# Side-chain swaps in a minibinder against the methyltransferase ash1l

The target is the histone-lysine N-methyltransferase ash1l from *Phytophthora oleae*.

Target sequence: MQLKPNDAPKKPVLWPSDVVEICGQRNLDGIKFADTGRLGKCTCEGECYAFECMNSLSDTYCVKANCALGGQCGNSTRTFEYLRLFKTVHTGIGVFTTRSIDCGLNIAECCGELEPYEGVNGANEGRVPLKQTTGYSLLLSTRAVRRKDNFVYIEPFKYGNIGRYVNHACEPNCELREVRYRTQVRVVILTLRAIEANEEITVRYAGQLWFSCMCATCIA

Starting binder sequence: MVEKENRKLRMTEEQFNKMAEKLKKDFGFSEEDIEELRKPFDAQDAEAFRKVFIKKLKEHGVNTDYLR

Modelled complex:
Amino acid sequence: MQLKPNDAPKKPVLWPSDVVEICGQRNLDGIKFADTGRLGKCTCEGECYAFECMNSLSDTYCVKANCALGGQCGNSTRTFEYLRLFKTVHTGIGVFTTRSIDCGLNIAECCGELEPYEGVNGANEGRVPLKQTTGYSLLLSTRAVRRKDNFVYIEPFKYGNIGRYVNHACEPNCELREVRYRTQVRVVILTLRAIEANEEITVRYAGQLWFSCMCATCIA
Amino acid sequence: MVEKENRKLRMTEEQFNKMAEKLKKDFGFSEEDIEELRKPFDAQDAEAFRKVFIKKLKEHGVNTDYLR
């Protein structure tokens, strides 16, 4: 395979010992979300692409029950099996792909502990960072039900999956997307363009950066 | 400062027509509802298409309060 001049083959690294790897959200606090109902099956053929799939248009992820492709598709919450961890030059551990990926596909879920987040105001129009000390927390826009303080975040600090290692870039190739099925709420990483083999997976972090950005755009 | 890029629809005419038939069958969309979707579809404007799609789902009684 011919690589671009500045894209020497990345070397995978092992899962770090300080994070327990999980395959779905960890919900010890019993957080519940409203049932979003059933929308029937999508009409996709071949693949479910973002904003073409009926489920994707309504922020619903595909499962066997609601998918014309049986839930084995680009609008599911499955992690793309060719993602790997690597040591970056400037930003610690990152995620890269060993194979090319089309635009408009969910390639990973962001897993962690579902935790209630006290002290958050409902509107959030002031863009106040709600939990900056971890740098990893994802505040859900979906509110929990049957709780007085109903904001929820995904905390992947101690328990997480590969999604927690996806780094920030100012011009990312992916985005974080909150998706739902029935009473379940998840965050997935969605490709914004075609991604080449050996390319790092990046998203834009919400809010102000707590570190100097070392992405290719900023250091160029 | 990085501006959001508009996503293009990759949906074909055949795929749009299949979706339209299902929306009429499952949600009771009218031909006028489908015409409102055709405008952003013809422009290949994914964000505009999604906004109209969600608006029409709400008009037909689907709970969309969790959507943006």

All structures and binding effects here are computed rather than measured, so they may be mistaken.

## Design 1: R10Y/I54V

When R10Y/I54V is introduced, the complex is predicted to be weaker. In the starting binder, loop residue Arg10 lies against the target's Tyr49, forms a salt bridge and a backbone hydrogen bond with Glu52, and hydrogen-bonds to the Cys103 backbone. The binder's Ile54, in helix 3, only grazes the target's Leu57. Losing arginine's charge is a plausible cause, but the variant cannot be placed reliably and neither swap is tested alone.

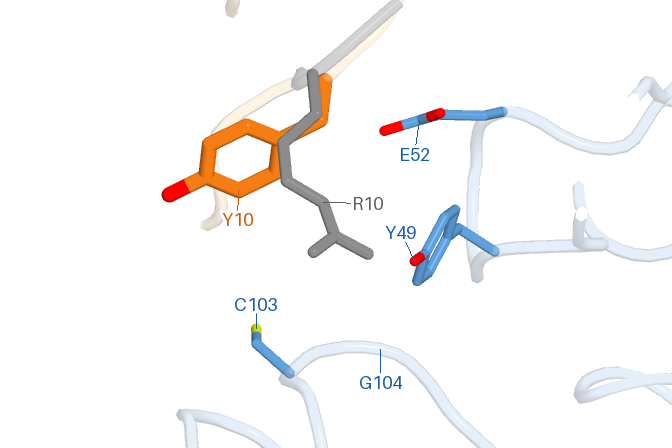
R10Y laid onto the earlier pose near target Tyr49, Glu52 and Cys103, with the old side chain gray, the new one orange and the target's residues blue. Throughout, dashed lines are the polar contacts of just the one model drawn; a bond that most other predictions lack is treated as absent in the text.

## Design 2: N63E/Y66F

For N63E/Y66F, predicted affinity goes down. Binder loop position 63 makes no lasting target contact as either residue. Phe66 keeps Tyr66's packing on the target's Thr36 and Arg180 but loses its hydrogen bonds to Arg180 and the Ser58 backbone. The missing hydroxyl may matter, though the added negative charge could also contribute.

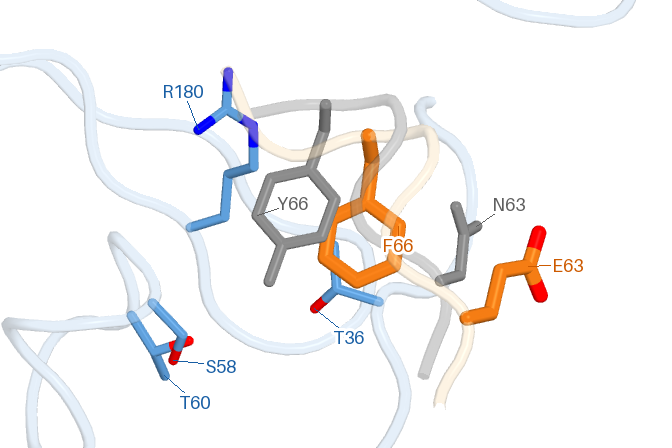
Y66F and N63E, with target Thr36, Ser58, Thr60 and Arg180.

## Design 3: Y66H

The Y66H variant is expected to bind on par with the best design so far, still the starting binder, and is not kept. Histidine retains only the packing on the target's Arg180. Both hydrogen bonds vanish without an evident penalty, so their loss alone is a doubtful explanation for design 2.

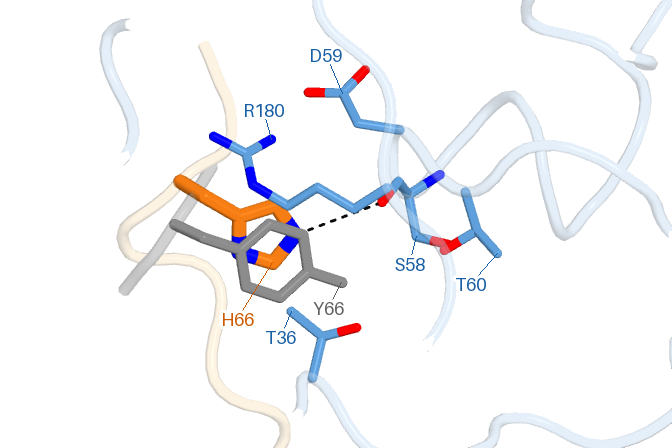
Y66H, with target Thr36, Ser58 and Arg180.

## Design 4: R50H/V62S

With R50H/V62S, the modelled complex is much weaker. From helix 3, the binder's Arg50 rests on the target's Phe51 and Leu57, hydrogen-bonds to the Leu57 backbone and pairs with Asp59, despite the like charge of Arg177 nearby. Binder loop residue Val62 covers the target's Leu39. Histidine is shorter and mostly neutral, and serine offers little nonpolar surface, so either could be responsible; no dependable pose emerges.

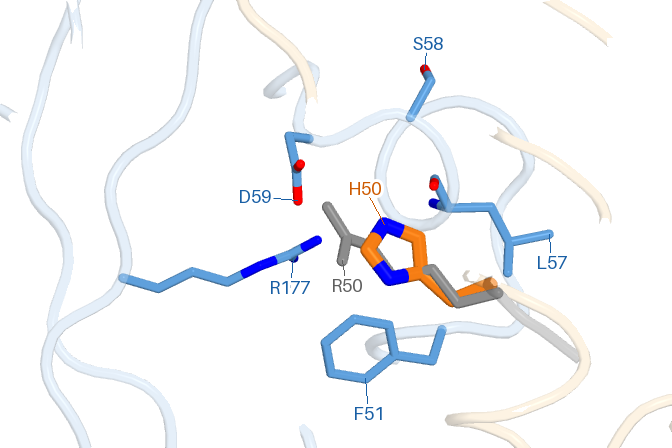
R50H, with target Phe51, Leu57, Asp59 and Arg177.

## Design 5: R10K/M11N

R10K/M11N sends predicted affinity sharply down and leaves the binder's position uncertain. Both original loop residues pack against the target's Glu52 and hydrogen-bond to it through their backbones. Lysine keeps the charge but has fewer hydrogen-bond donors, while asparagine replaces a nonpolar chain with a short polar one. Together they may unsettle this loop.

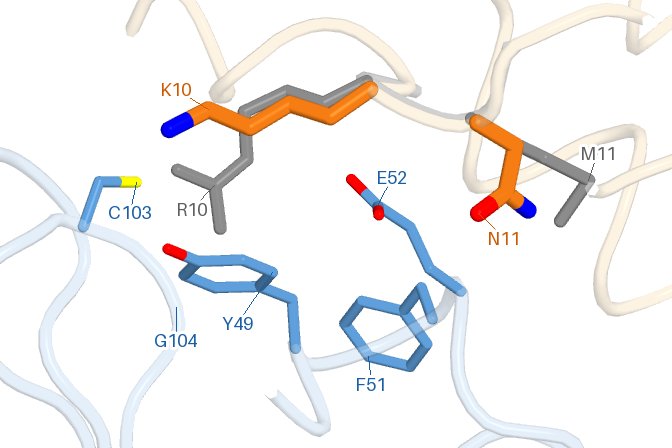
R10K and M11N laid onto the earlier pose, with target Tyr49, Glu52 and Cys103.

## Design 6: M19L/F53L

The M19L/F53L variant is predicted to be far looser than the best design so far. The binder's Met19, in helix 1, touches the target's Met54 and Leu57, and Phe53, in helix 3, also meets Leu57. The new contacts cannot be modelled with confidence. Both swaps stay hydrophobic, which suggests that this patch is sensitive to shape.

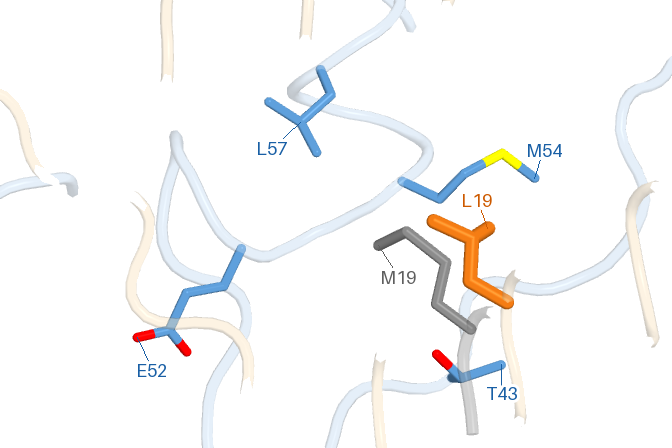
M19L, with target Met54 and Leu57.

## Design 7: R7E/F53L

Introducing R7E/F53L gives a much weaker predicted complex, with no trustworthy pose. Binder loop residue Arg7 normally lies on the target's Phe51 and forms a salt bridge with Glu175. This design reverses that charge and also removes the binder's aromatic ring from the target's Leu57, so the two effects are entangled.

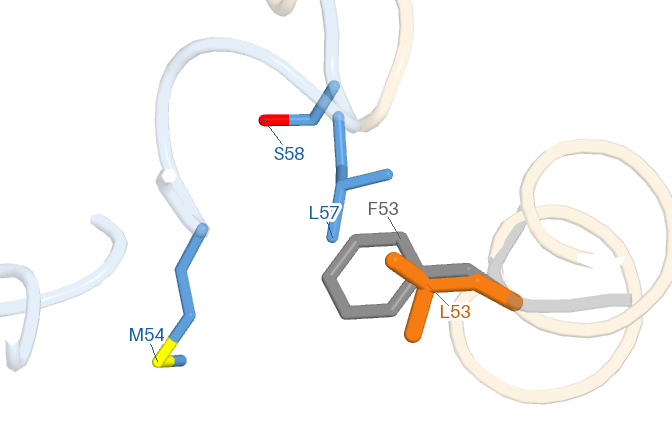
F53L laid onto the earlier pose, with target Met54, Leu57 and Ser58.

## Design 8: R7E

For R7E alone, predicted affinity falls steeply and the pose is again unresolved. This swap is therefore enough for a large loss, and design 7 tells us little about F53L. Glutamate probably repels the target's Glu175 and covers Phe51 less well than arginine does.

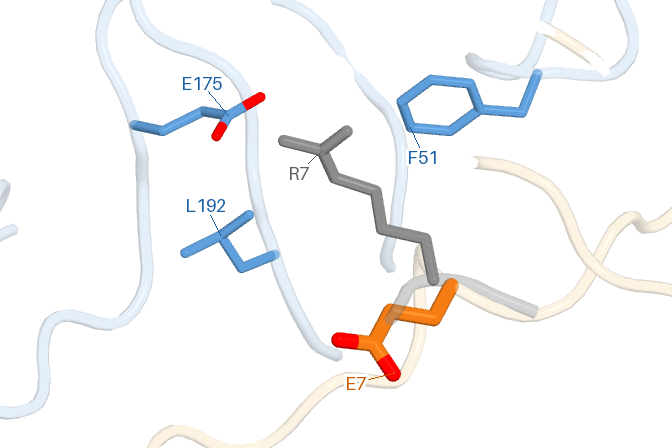
R7E, with target Phe51, Glu175 and Leu192.

## Design 9: R68H

The R68H variant is predicted to match the best design so far and is not carried forward. The binder's terminal Arg68 only brushes the target's Ser141, and histidine finds no consistent partner. A few contacts shift elsewhere, but this side chain appears to contribute little.

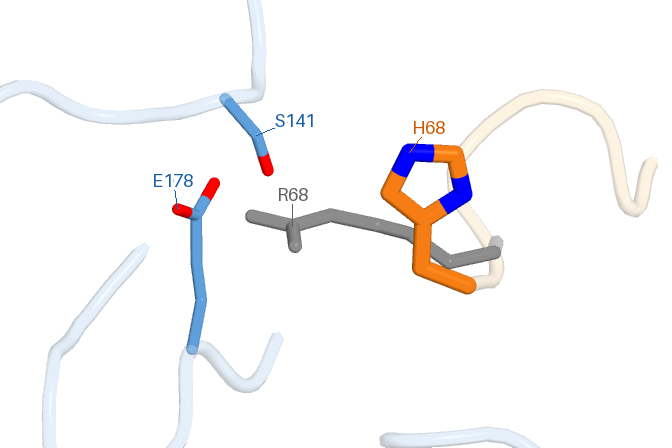
R68H, with target Ser141 and Glu178.

## Design 10: K22Q

When K22Q is made, the computed complex is weaker. The binder's Lys22 reaches from helix 1 across the target's Lys41, Thr43 and Met54 and hydrogen-bonds to the Lys41 backbone. Shorter, uncharged glutamine may span this surface less well, though the variant has no reliable pose to confirm it.

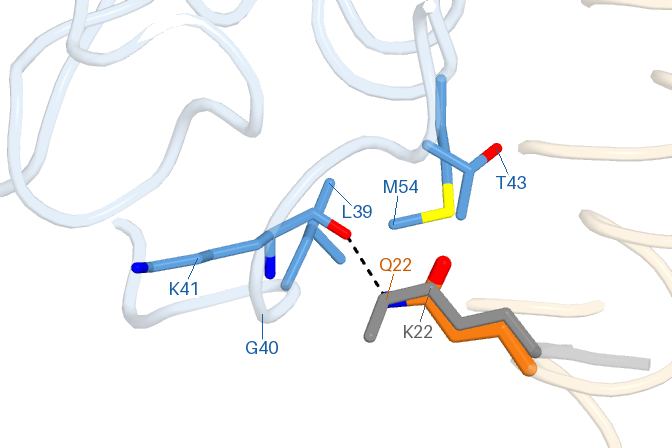
K22Q, with target Lys41, Thr43 and Met54.

## Design 11: L67V

L67V raises predicted affinity greatly and becomes the best design so far. In the binder's C-terminal loop, Leu67 touches the target's Ser58 and Asp59, whereas Val67 touches only Ser58. Elsewhere, the binder's Arg10 gains a salt bridge to Asp102 and Phe53 gains the target's Met54, while Met11 loses its backbone hydrogen bond and Ala46 leaves the target's Phe51. A compact, branched side chain may let the binder seat better, but the contacts do not explain so large a gain.

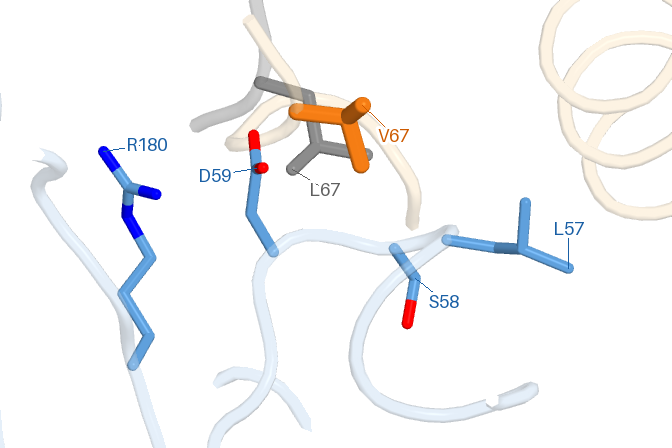
L67V, with target Leu57, Ser58 and Asp59.

## Design 12: R7I/V67A

The R7I/V67A variant is expected to be far looser than the best design so far. The binder's Arg7 packs on the target's Phe51 in the current model, and Ile7 adds Cys103 and Leu192, so more contacts need not mean a better design. Ala67 merely skims the target's Ser58 and Asp59. The lost positive charge, the undersized alanine or both could be the cause.

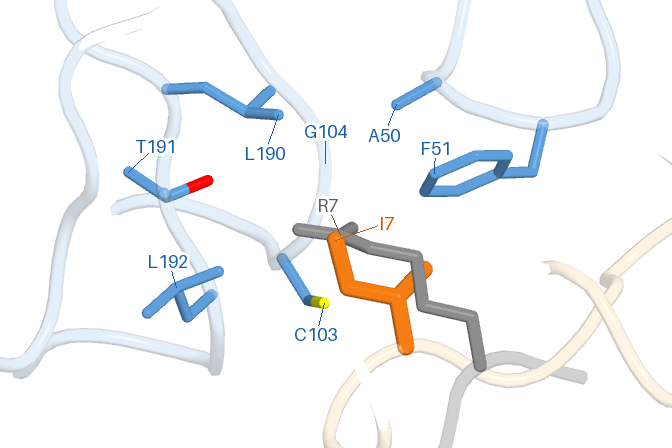
R7I, with target Phe51, Cys103 and Leu192.

## Design 13: F53M

With F53M, the predicted complex is much weaker and has no settled pose. The binder's Phe53 now lies against both Met54 and Leu57 of the target. Flexible methionine presumably cannot reproduce the broad, rigid face of the ring.

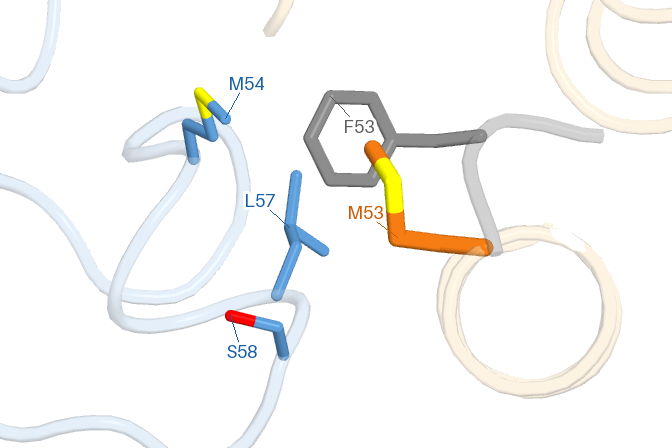
F53M, with target Met54, Leu57 and Ser58.

## Design 14: F49Y/Y66H

For F49Y/Y66H, predicted affinity goes up, and both swaps join L67V in the best design so far. The binder's Tyr49, in helix 3, packs on the target's Leu57 as phenylalanine did. His66 keeps the target's Thr36 and Arg180 and makes a hydrogen bond to the Ser58 backbone that Tyr66 had lost by this stage. Y66H was neutral in the starting binder, so the gain could come from F49Y, the pairing or the Val67 background.

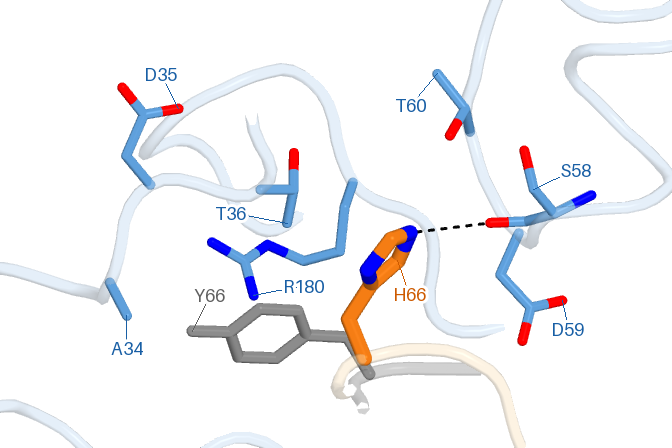
Y66H, with target Thr36, Ser58 and Arg180.

## Design 15: R10K

The R10K variant is predicted to be on par with the best design so far, so arginine stays. The binder's Lys10 keeps only the backbone hydrogen bond to the target's Glu52, giving up the salt bridge, the packing and the bond to Cys103. That tolerance casts suspicion on M11N in design 5, although the background differs.

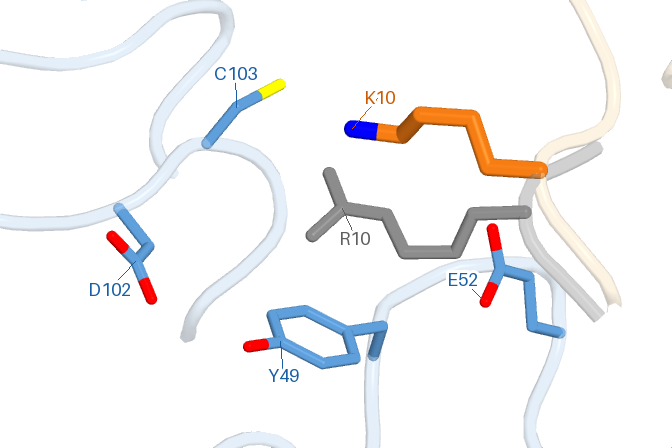
R10K, with target Tyr49, Glu52 and Cys103.

## Design 16: M11L

When M11L is introduced, the modelled complex is about as tight as before, and the swap is not kept. Leucine rests on the target's Glu52 as methionine does, and the binder's Leu23 picks up the target's Met54. Either nonpolar side chain seems adequate here.

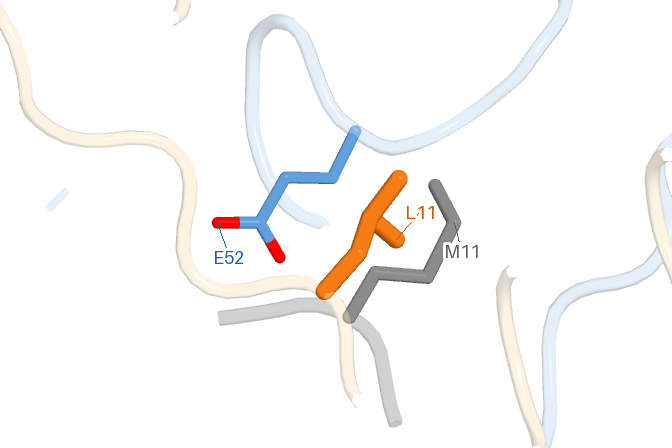
M11L, with target Glu52.

## Design 17: F53Y

F53Y lifts predicted affinity and is carried into the best design so far. The binder's Tyr53 stays on the target's Leu57 but leaves Met54, and Lys22 loses its hydrogen bond. Near the binder's N-terminus, Glu5 gains a backbone-to-backbone hydrogen bond with the target's Leu192 and packs on Arg193, while Asn6 bonds to Glu175. The new hydroxyl shows no target hydrogen bond, so the benefit may come from a small repositioning.

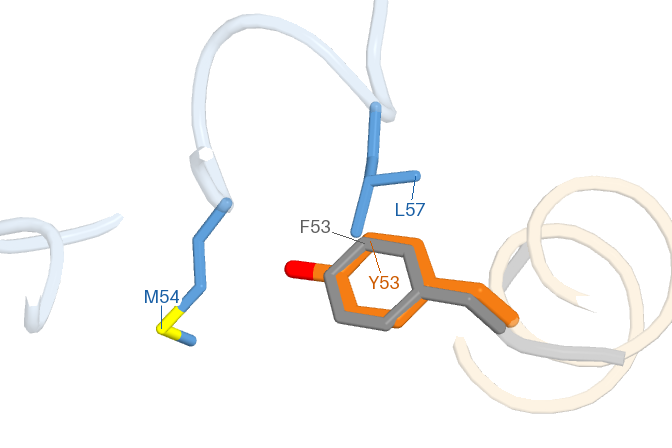
F53Y, with target Met54 and Leu57.

## Design 18: Y53W

The Y53W variant is predicted to be far looser than the best design so far. The binder's Trp53 touches the target's Met54 and Leu57 and hydrogen-bonds to Ser58, and Met11 and Lys22 regain their hydrogen bonds. However, the binder's Val2 leaves the target's Pro172, and Lys4 and Glu5 lose Leu192. The bulkier ring may shift the binder at the expense of its N-terminal contacts.

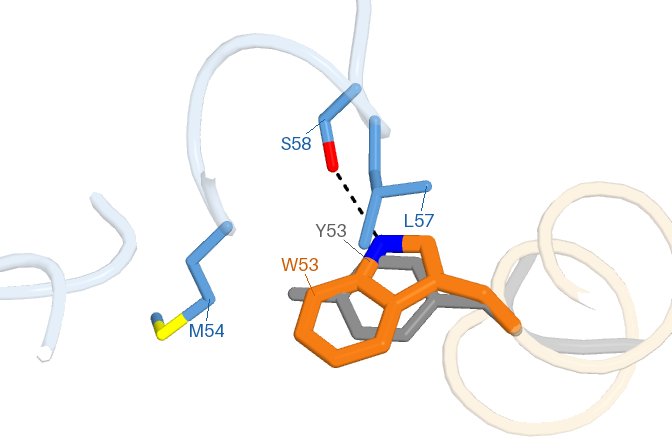
Y53W, with target Met54, Leu57 and Ser58.

## What the target wants from a binder

The best design overall is design 17, which carries F49Y/F53Y/Y66H/L67V. It has a confidently modelled interface and is predicted to bind far better than the starting binder.

Final binder sequence: MVEKENRKLRMTEEQFNKMAEKLKKDFGFSEEDIEELRKPFDAQDAEAYRKVYIKKLKEHGVNTDHVR

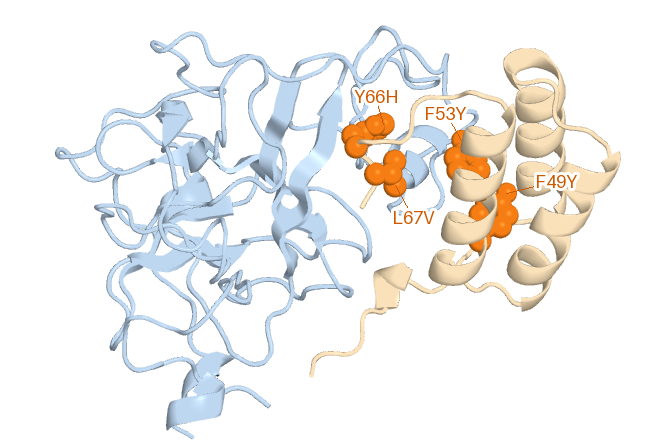
The final complex, with the target pale blue, the binder pale orange and the side chains that differ from the start as orange spheres.

The predictions favor close-fitting cover for the target's Met54 and Leu57, supplied by the binder's Met19, Leu23, Tyr49 and Tyr53. Position 53 does best with a single aromatic ring, tyrosine ahead of phenylalanine, while methionine and tryptophan fare much worse.

Around this patch, they favor long, positive binder side chains: Arg7 by the target's Phe51 and Glu175, Lys22 by Lys41 and Thr43 and, on evidence from a paired swap only, Arg50 by Asp59. Binder position 10 accepts arginine or lysine, and position 11 methionine or leucine. At the binder's C-terminus, Val67 beside the target's Ser58 gives the largest predicted gain, position 66 accepts histidine or tyrosine, and position 68 seems undemanding.

The predictions argue against a negative charge at binder position 7, glutamine at 22, and added bulk at 53 that wins local contacts while the N-terminal loop loses its hold on the target's Leu192.